A binder at this site on a flavodoxin-like domain-containing protein from Eubacteriales faces mixed chemistry. Aromatic and methionine side chains lie among charged and polar groups on helices and loops, so covering the greasy surface risks taking water away from its polar neighbours.

Target sequence: MDYMVVYSSKTGNTKKIATEIFSALPGMSKDMQSMEEYRGKDAEIFFIGFWVNRGTCDISVIDMLSELHGKKVALFGTCGMGREAAYFRSIEQKVNVWIPDDCEYLGTFLCQGKMPMQVRENYEIPMEDPERELWRKKMLRNFDEGLFHPNEEDLRQARMFVEQVLKKC

Starting nanobody (VHH): QLQLVETGGGLVKPGGSLRLSCVVSGFTYDGDLQAWVRQAPGKELEWVSSIAPVLDFIYYEDSVKGRFTISTDNAKNTLYLQMSSLKPEDTAVYYCARTDVYNPRRVYWGQGTQVTVSS

The two are predicted to dock like this:
């Protein structure tokens, strides 16, 4: 099989990107599975998706990466905090160290995603300190800016990522 | 367990400079608010400067604007406060503090470092 897309998703953000990547991959020799469904189905090129929590991925992604041997690997993910390149590079570095030495790393695509509404609820009450109140308002803006992400531009960028990965093959 | 350790305090003459460092160990969230908070003898805590880089957020208390610069080095898990044009009124214990992004009423504190500005 040519392509396998495997994703870990909690709120559907990463699944949305995984679906777009799967649709953009050429031919019929491809499959897409959640991390919970994945049982070791083999392929030449893996697209492995995660959601960012505490600046990294969840353990199931690490476990899957550690079991790959002699494969080509591309990473993708969604992040509820910020979208700056330096921050996304730090996330990439924390995750790609788990790719085995005999695998070829093809790159990472990250975009903004919606944060859980439970976290937003903790910001509903104003803070006494002026500087923390300013930070609280900035956090609310970040939640609201991410509310509709991944959006159509994010999906277009995911399709471009697939093209870039395949050019390396 | 999250730990914050401050260094760089000391005795300095008025007009002098010091750089405070805070090394963080343990689990952190990228959106956490990182801050320098000071307490002069017999005074209340005063939030001097704060930063949350992933949110493009920086704050300075009015009395330190133009004299103090807050920054981070993510590779070293270190928060800095560059202090210049120091005044006797800046004499205090300086604490590193971190506000939890998931529970914003939870603040983690370092042990503090003494800054004394005197002739």
């Amino acid at each position: 099989m040519d392509y396998m897309v495997v994703y870990s998703s909690k709120t559907g953000n990463t699944k949305k990107i995984a679906t777009e990547i799967f649709s953009a991959l050429p031919g019929m020799s491809k499959d897409m599975q959640s991390m919970e469904e994945y049982r070791g189905k083999d392929a030449e090129i893996f697209f492995i998706g995660f959601w960012v929590n505490r600046g990294t991925c969840d353990i199931s992604v690490i476990d899957m990466l550690s079991e790959l041997h002699g494969k080509k690997v591309a990473l993708f993910g969604t992040c509820g905090m910020g979208r700056e390149a330096a921050y996304f590079r730090s996330i990439e570095q924390k995750v790609n160290v788990w790719i085995p030495d005999d695998c070829e790393y093809l790159g990472t695509f990250l975009c903004q995603g919606k944060m859980p509404m439970q976290v937003r609820e903790n910001y509903e009450i104003p803070m006494e300190d002026p500087e923390r109140e300013l930070w609280r308002k900035k956090m609310l803006r970040n939640f609201d800016e991410g509310l509709f992400h991944p959006n159509e531009e994010d999906l277009r960028q995911a399709r471009m990522f697939v093209e870039q990965v395949l050019k390396k093959c | 367990q999250l730990q914050l350790v401050e260094t760089g305090g000391g005795l300095v003459k008025p007009g002098g400079s010091l750089r405070l460092s805070c090394v963080v160990s343990g689990f952190t969230y990228d959106g956490d608010l990182q801050a320098w908070v000071r307490q002069a003898p017999g005074k209340e805590l005063e939030w001097v400067s704060s930063i949350a880089p992933v949110l493009d957020f920086i704050y300075y208390e009015d009395s330190v604007k133009g004299r103090f610069t807050i920054s981070t080095d993510n590779a070293k898990n270190t928060l800095y406060l560059q202090m210049s044009s120091l005044k006797p009124e800046d004499t205090a214990v300086y604490y590193c503090a971190r506000t939890d992004v998931y529970n914003p009423r939870r603040v983690y504190w370092g042990q503090g470092t003494q800054v004394t500005v005197s002739s």

All structures and mutation effects here are computed, not measured in an experiment. Each design adds a mutation to the reference, meaning the best design so far, and only a design that outperforms the reference replaces it.

### Design 1: Y59F

Y59F in CDR2 is predicted to be neutral, so tyrosine stays. Either ring rests against target E131 and L134, suggesting that the hydroxyl adds little.

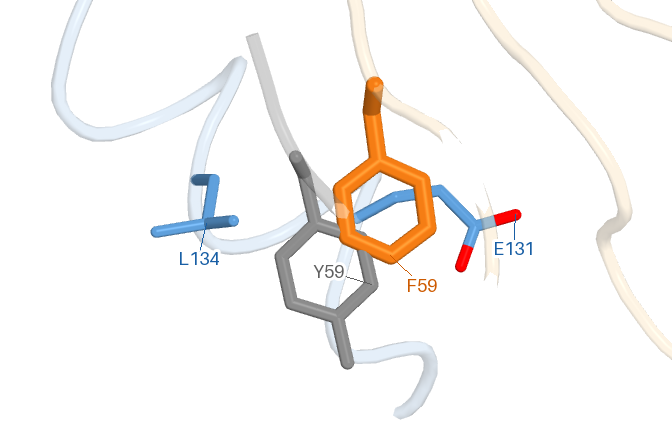
Y59F beside target E131 and L134, with the old side chain gray, the new one orange and target residues blue. These views use one predicted model apiece and draw its polar contacts as dashes; the text follows the consensus of the predictions, so the two can differ.

### Design 2: Y29D

Y29D in CDR1 outperforms the reference in silico and is carried forward. Tyrosine touches and hydrogen bonds to target R54. Aspartate still touches R54 but bonds to target Y87 and the G55 backbone, while binder D30 gains a hydrogen bond to target S90. A short acceptor seems to suit this polar patch.

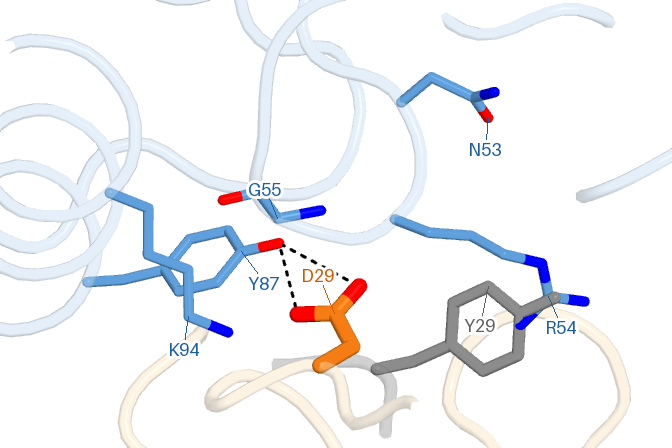
Y29D with target R54, G55 and Y87.

### Design 3: P104T

In CDR3, P104T is predicted to be strongly deleterious. Proline sits against target N122, Y123, M127 and W135. Threonine keeps these neighbours and even hydrogen bonds to the N122 backbone, so its contacts do not explain the drop. Proline's ring may be needed to shape the loop.

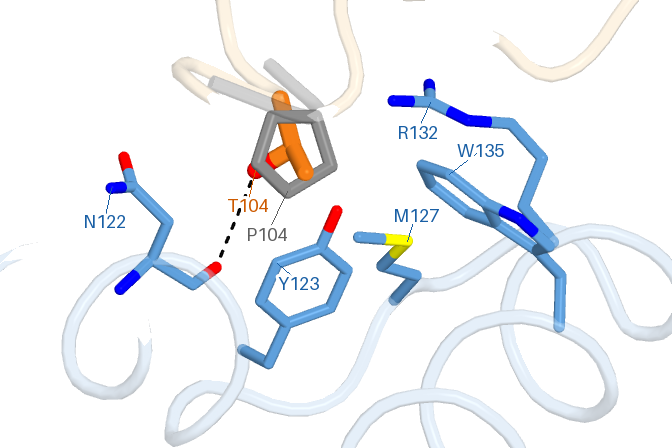
P104T among target N122, Y123, M127 and W135.

### Design 4: L33P

The CDR1 mutation L33P is predicted to be beneficial and joins Y29D in the reference. Leucine touches target R132 and W135, whereas proline touches only W135. Binder A52 and V54 now reach W135 as T99 and P104 leave it, and binder T99 hydrogen bonds to R132. The compact residue may let the surrounding loops settle more favorably.

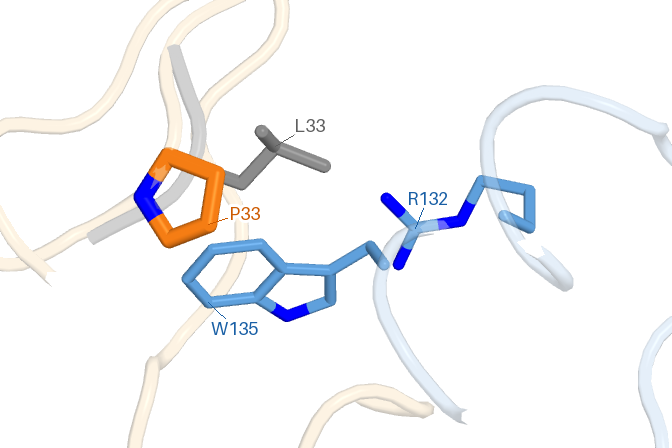
L33P next to target R132 and W135.

### Design 5: Y59F

On the updated reference, Y59F is again predicted to be neutral and is not kept. Tyrosine now contacts only target E131, and phenylalanine adds P130 and L134 to no apparent advantage.

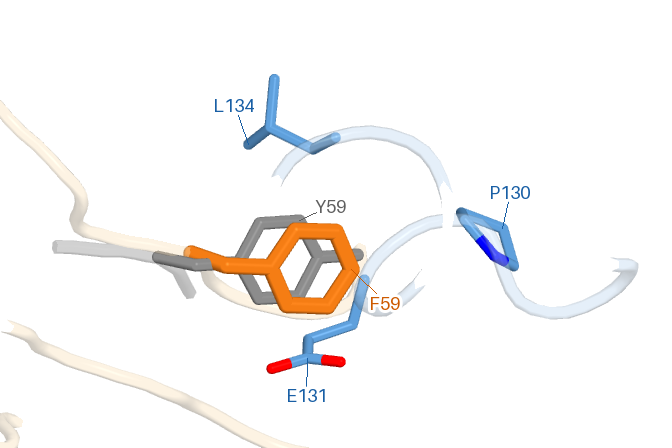
Y59F with target P130, E131 and L134.

### Design 6: D29S

D29S in CDR1 underperforms in silico. Serine stays against target R54 but loses aspartate's hydrogen bonds to G55 and Y87, and binder D30 loses target S90. Being small and polar is apparently insufficient without the carboxylate's reach.

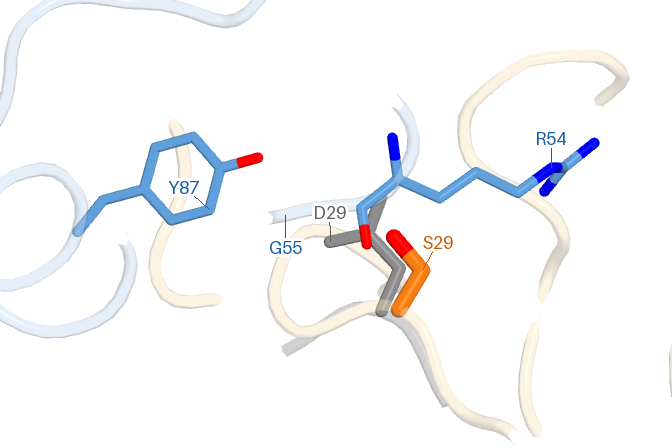
D29S near target R54, G55 and Y87.

### Design 7: D29Y

D29Y restores the original CDR1 residue and is predicted to be deleterious. Like serine, tyrosine touches target R54 without bonding to G55 or Y87. Since both a smaller and a larger residue fall short, those hydrogen bonds probably account for aspartate's advantage.

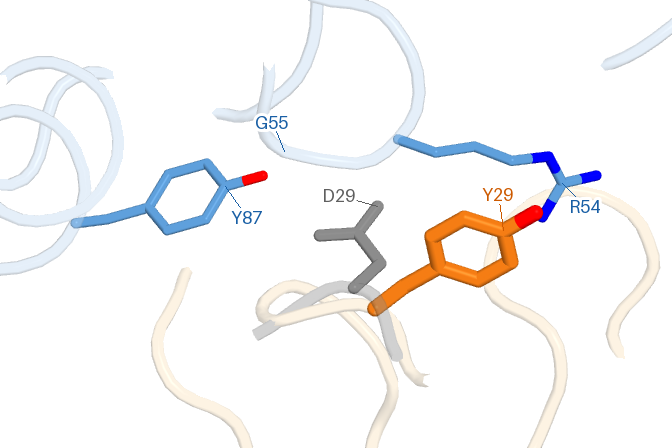
D29Y alongside target R54, G55 and Y87.

### Design 8: F27Q

With F27Q in CDR1, the design outperforms in silico and becomes the reference. Phenylalanine leans on target R54, while glutamine has no lasting target contact. Elsewhere, binder Y102 gains target M115. Removing the ring may ease the fit around R54, but the contacts offer no clear explanation.

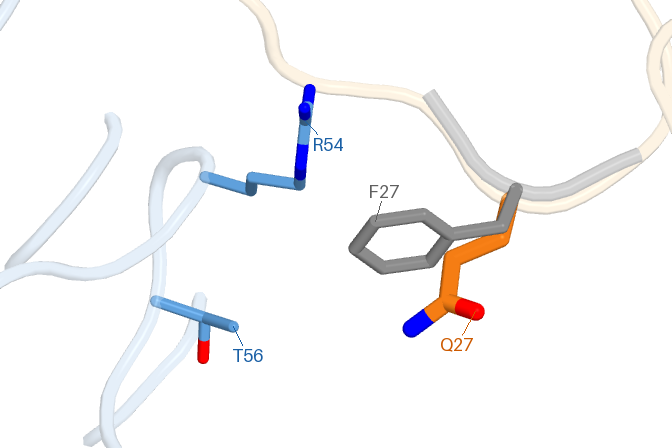
F27Q with target R54 and T56.

### Design 9: R105S

R105S in CDR3 is predicted to be deleterious. Arginine lies along target I125 and M127 and hydrogen bonds to the backbone of I125 and P126. Serine loses all of this, presumably because reaching that loop takes a long side chain with donors at its tip.

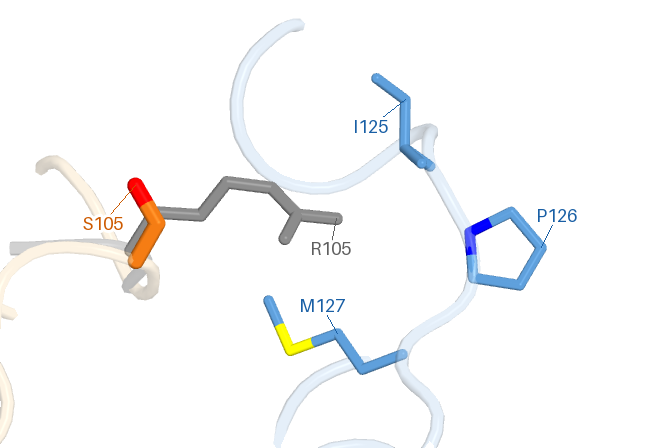
R105S by target I125, P126 and M127.

### Design 10: V101R

The CDR3 mutation V101R underperforms severely in silico. Valine contacts target M81, and its backbone hydrogen bonds to target Y123. The variant cannot be placed reliably on the target, so its contacts are unknown. A long, charged side chain plausibly fits poorly in this largely nonpolar spot.

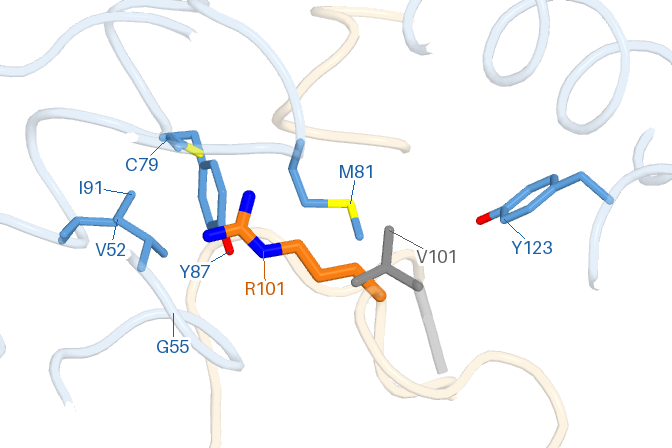
V101R overlaid on the reference pose, with target M81, Y87 and Y123.

### Design 11: A52M

In CDR2, A52M is predicted to be deleterious. Alanine touches target W135, and methionine also reaches M139. However, binder P53 loses target A86 and Y87, and binder V54 loses W135. The extra bulk appears to displace its own neighbours.

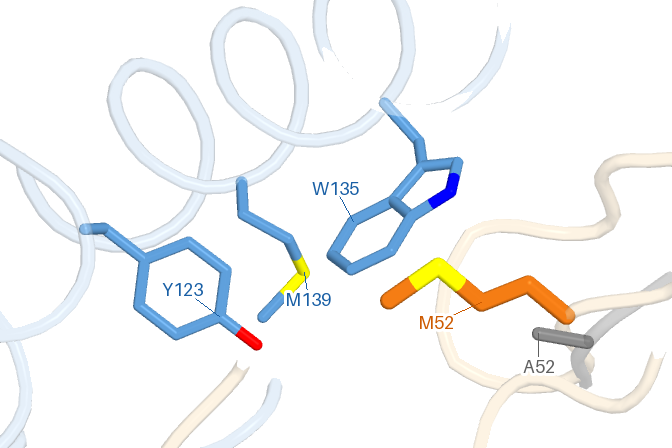
A52M beside target Y123, W135 and M139.

### Design 12: P104T

P104T, repeated on the current reference, again underperforms by a wide margin in silico. Here proline contacts target N122, Y123 and M127, and its backbone hydrogen bonds to target R132. The threonine variant yields no trustworthy model of the complex, which is compatible with a structural role for proline.

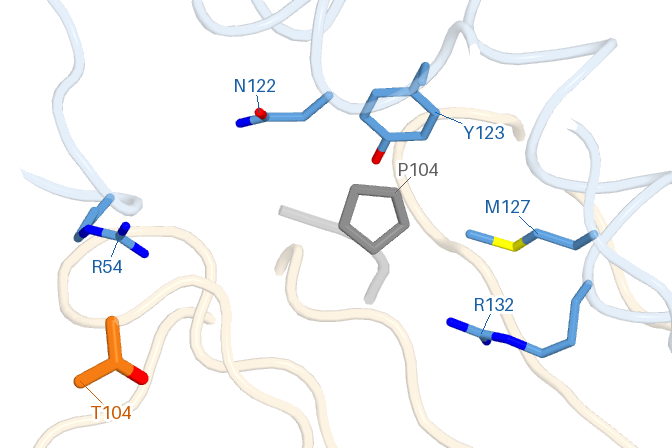
P104T overlaid on the reference pose, with target N122, Y123, M127 and R132.

### Design 13: T99P

T99P, early in CDR3, is predicted to be deleterious. Both residues touch target R132, but only threonine hydrogen bonds to it. Binder P53 also loses target A86 and Y87. The cost could come from the missing bond or from constraining the backbone here.

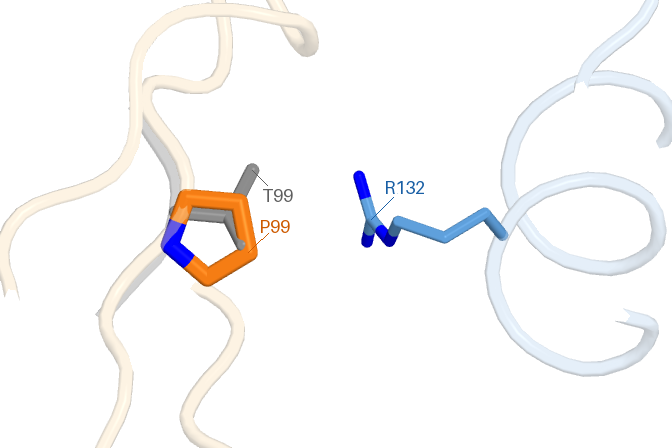
T99P next to target R132.

### Design 14: L55F

L55F in CDR2 is predicted to be strongly deleterious. Leucine and phenylalanine both contact target W135, K138, M139 and N142, so their partners alone do not explain it. Binder V54 loses M139, hinting that the broad, flat ring disturbs the local fit.

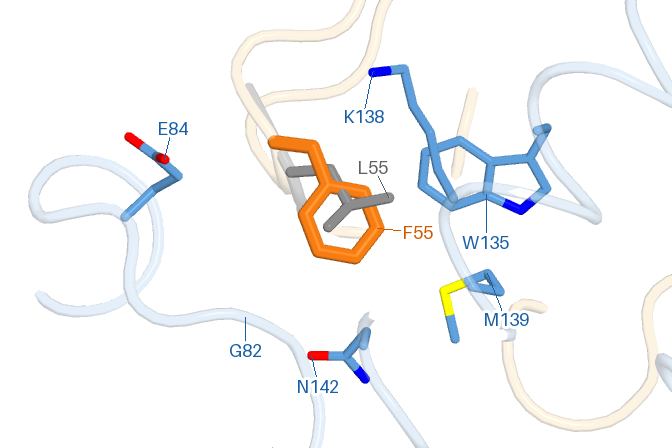
L55F among target W135, K138, M139 and N142.

### Design 15: V107G

Near the end of CDR3, V107G greatly underperforms in silico. Valine only grazes target R132, and glycine makes no persistent contact, but the hydrogen bond from binder T99 to R132 disappears too. Valine may brace the loop in a way that flexible glycine cannot.

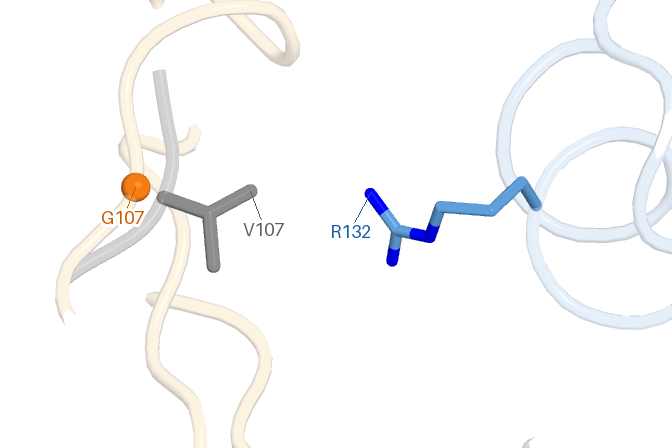
V107G with target R132.

### Design 16: L55W

The CDR2 mutation L55W is predicted to be highly deleterious. Tryptophan keeps target W135, K138 and M139 and trades N142 for M81. Meanwhile, binder P53 loses target A86 and Y87, and binder V54 loses W135. Together with L55F, this suggests a space too tight for aromatic rings.

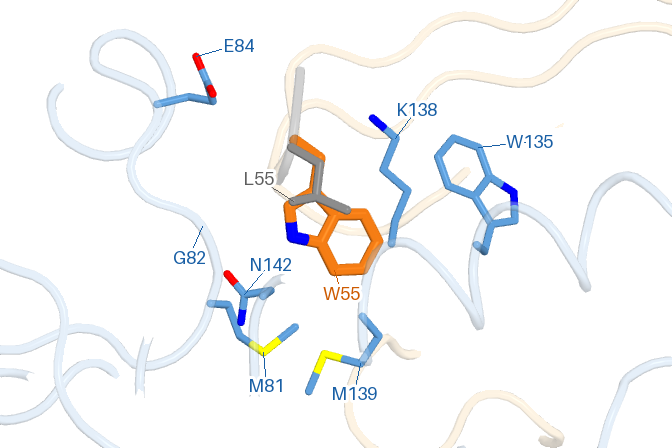
L55W amid target M81, W135, K138, M139 and N142.

### Design 17: P104M

P104M in CDR3 underperforms heavily in silico. Methionine gives up target N122 and gains W135 and R136, while binder T99 loses its hydrogen bond to target R132. The added reach apparently cannot make up for proline's backbone constraint.

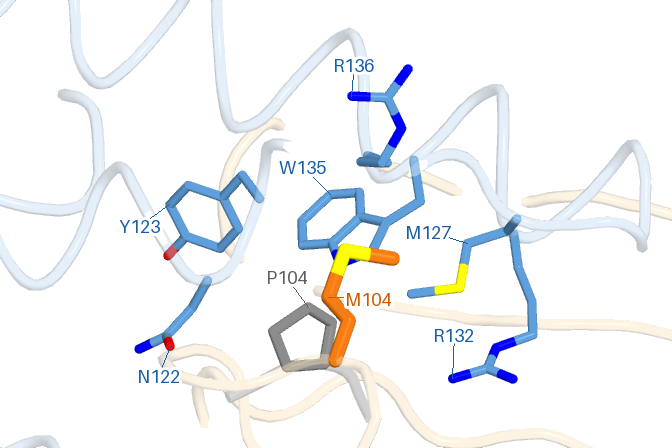
P104M with target N122, Y123, M127, W135 and R136.

### Design 18: P104L

At the same position, P104L is predicted to be deleterious, though less so than threonine or methionine. Leucine also leaves target N122, reaching W135, R136 and M139 instead. Its hydrophobic contacts may partly offset the loss of the ring, but proline stays.

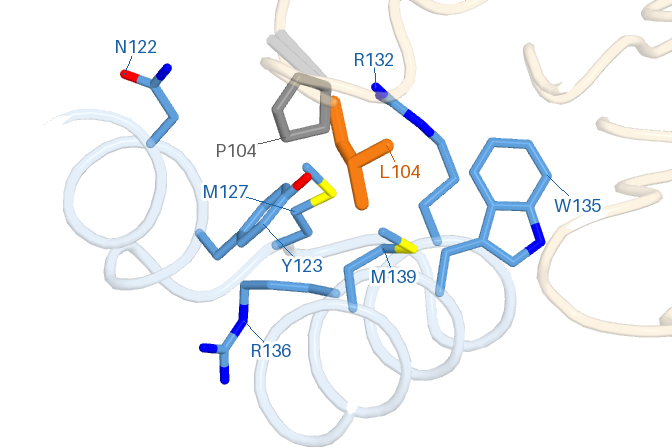
P104L with target N122, W135, R136 and M139.

### The final design

The best is design 8, which carries F27Q, Y29D and L33P. It far outperforms the starting nanobody in silico, and its interface is modelled with confidence.

Final sequence: QLQLVETGGGLVKPGGSLRLSCVVSGQTDDGDPQAWVRQAPGKELEWVSSIAPVLDFIYYEDSVKGRFTISTDNAKNTLYLQMSSLKPEDTAVYYCARTDVYNPRRVYWGQGTQVTVSS

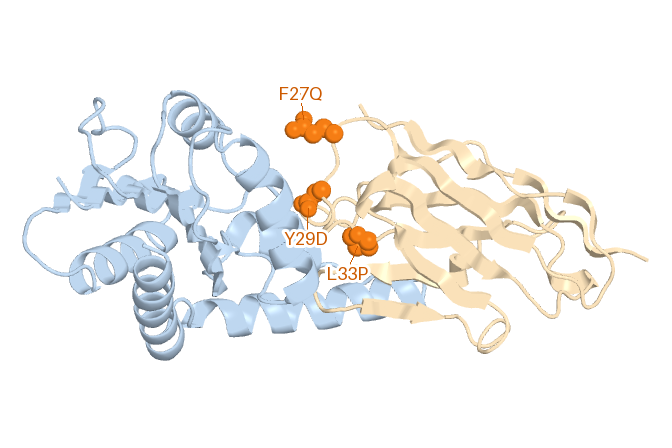
The final complex, with the target pale blue, the binder pale orange and the side chains from F27Q, Y29D and L33P as orange spheres.

### What this target wants

The predictions favor modestly sized nonpolar side chains around target W135 and M139: binder P33, A52, V54 and L55, flanked by F57. Binder position 59 accepts either tyrosine or phenylalanine. In CDR1, they favor aspartate at 29, bonding to target G55 and Y87, and glutamine over phenylalanine at 27.

In CDR3, the preferred arrangement has T99 bonding to target R132, V101 against target M81, P104 beside target Y123 and M127, and R105 reaching the target backbone at I125 and P126. Binder Y102 spans target R54, M81, M115 and V119, although no mutation tests it.

The changes to avoid in the binder are extra bulk at 52 or 55, arginine at 101, proline at 99, a short side chain at 105, and loss of the likely loop supports P104 and V107. In these models, a side chain that touches more of the target often makes a poorer design, so check what its neighbours lose.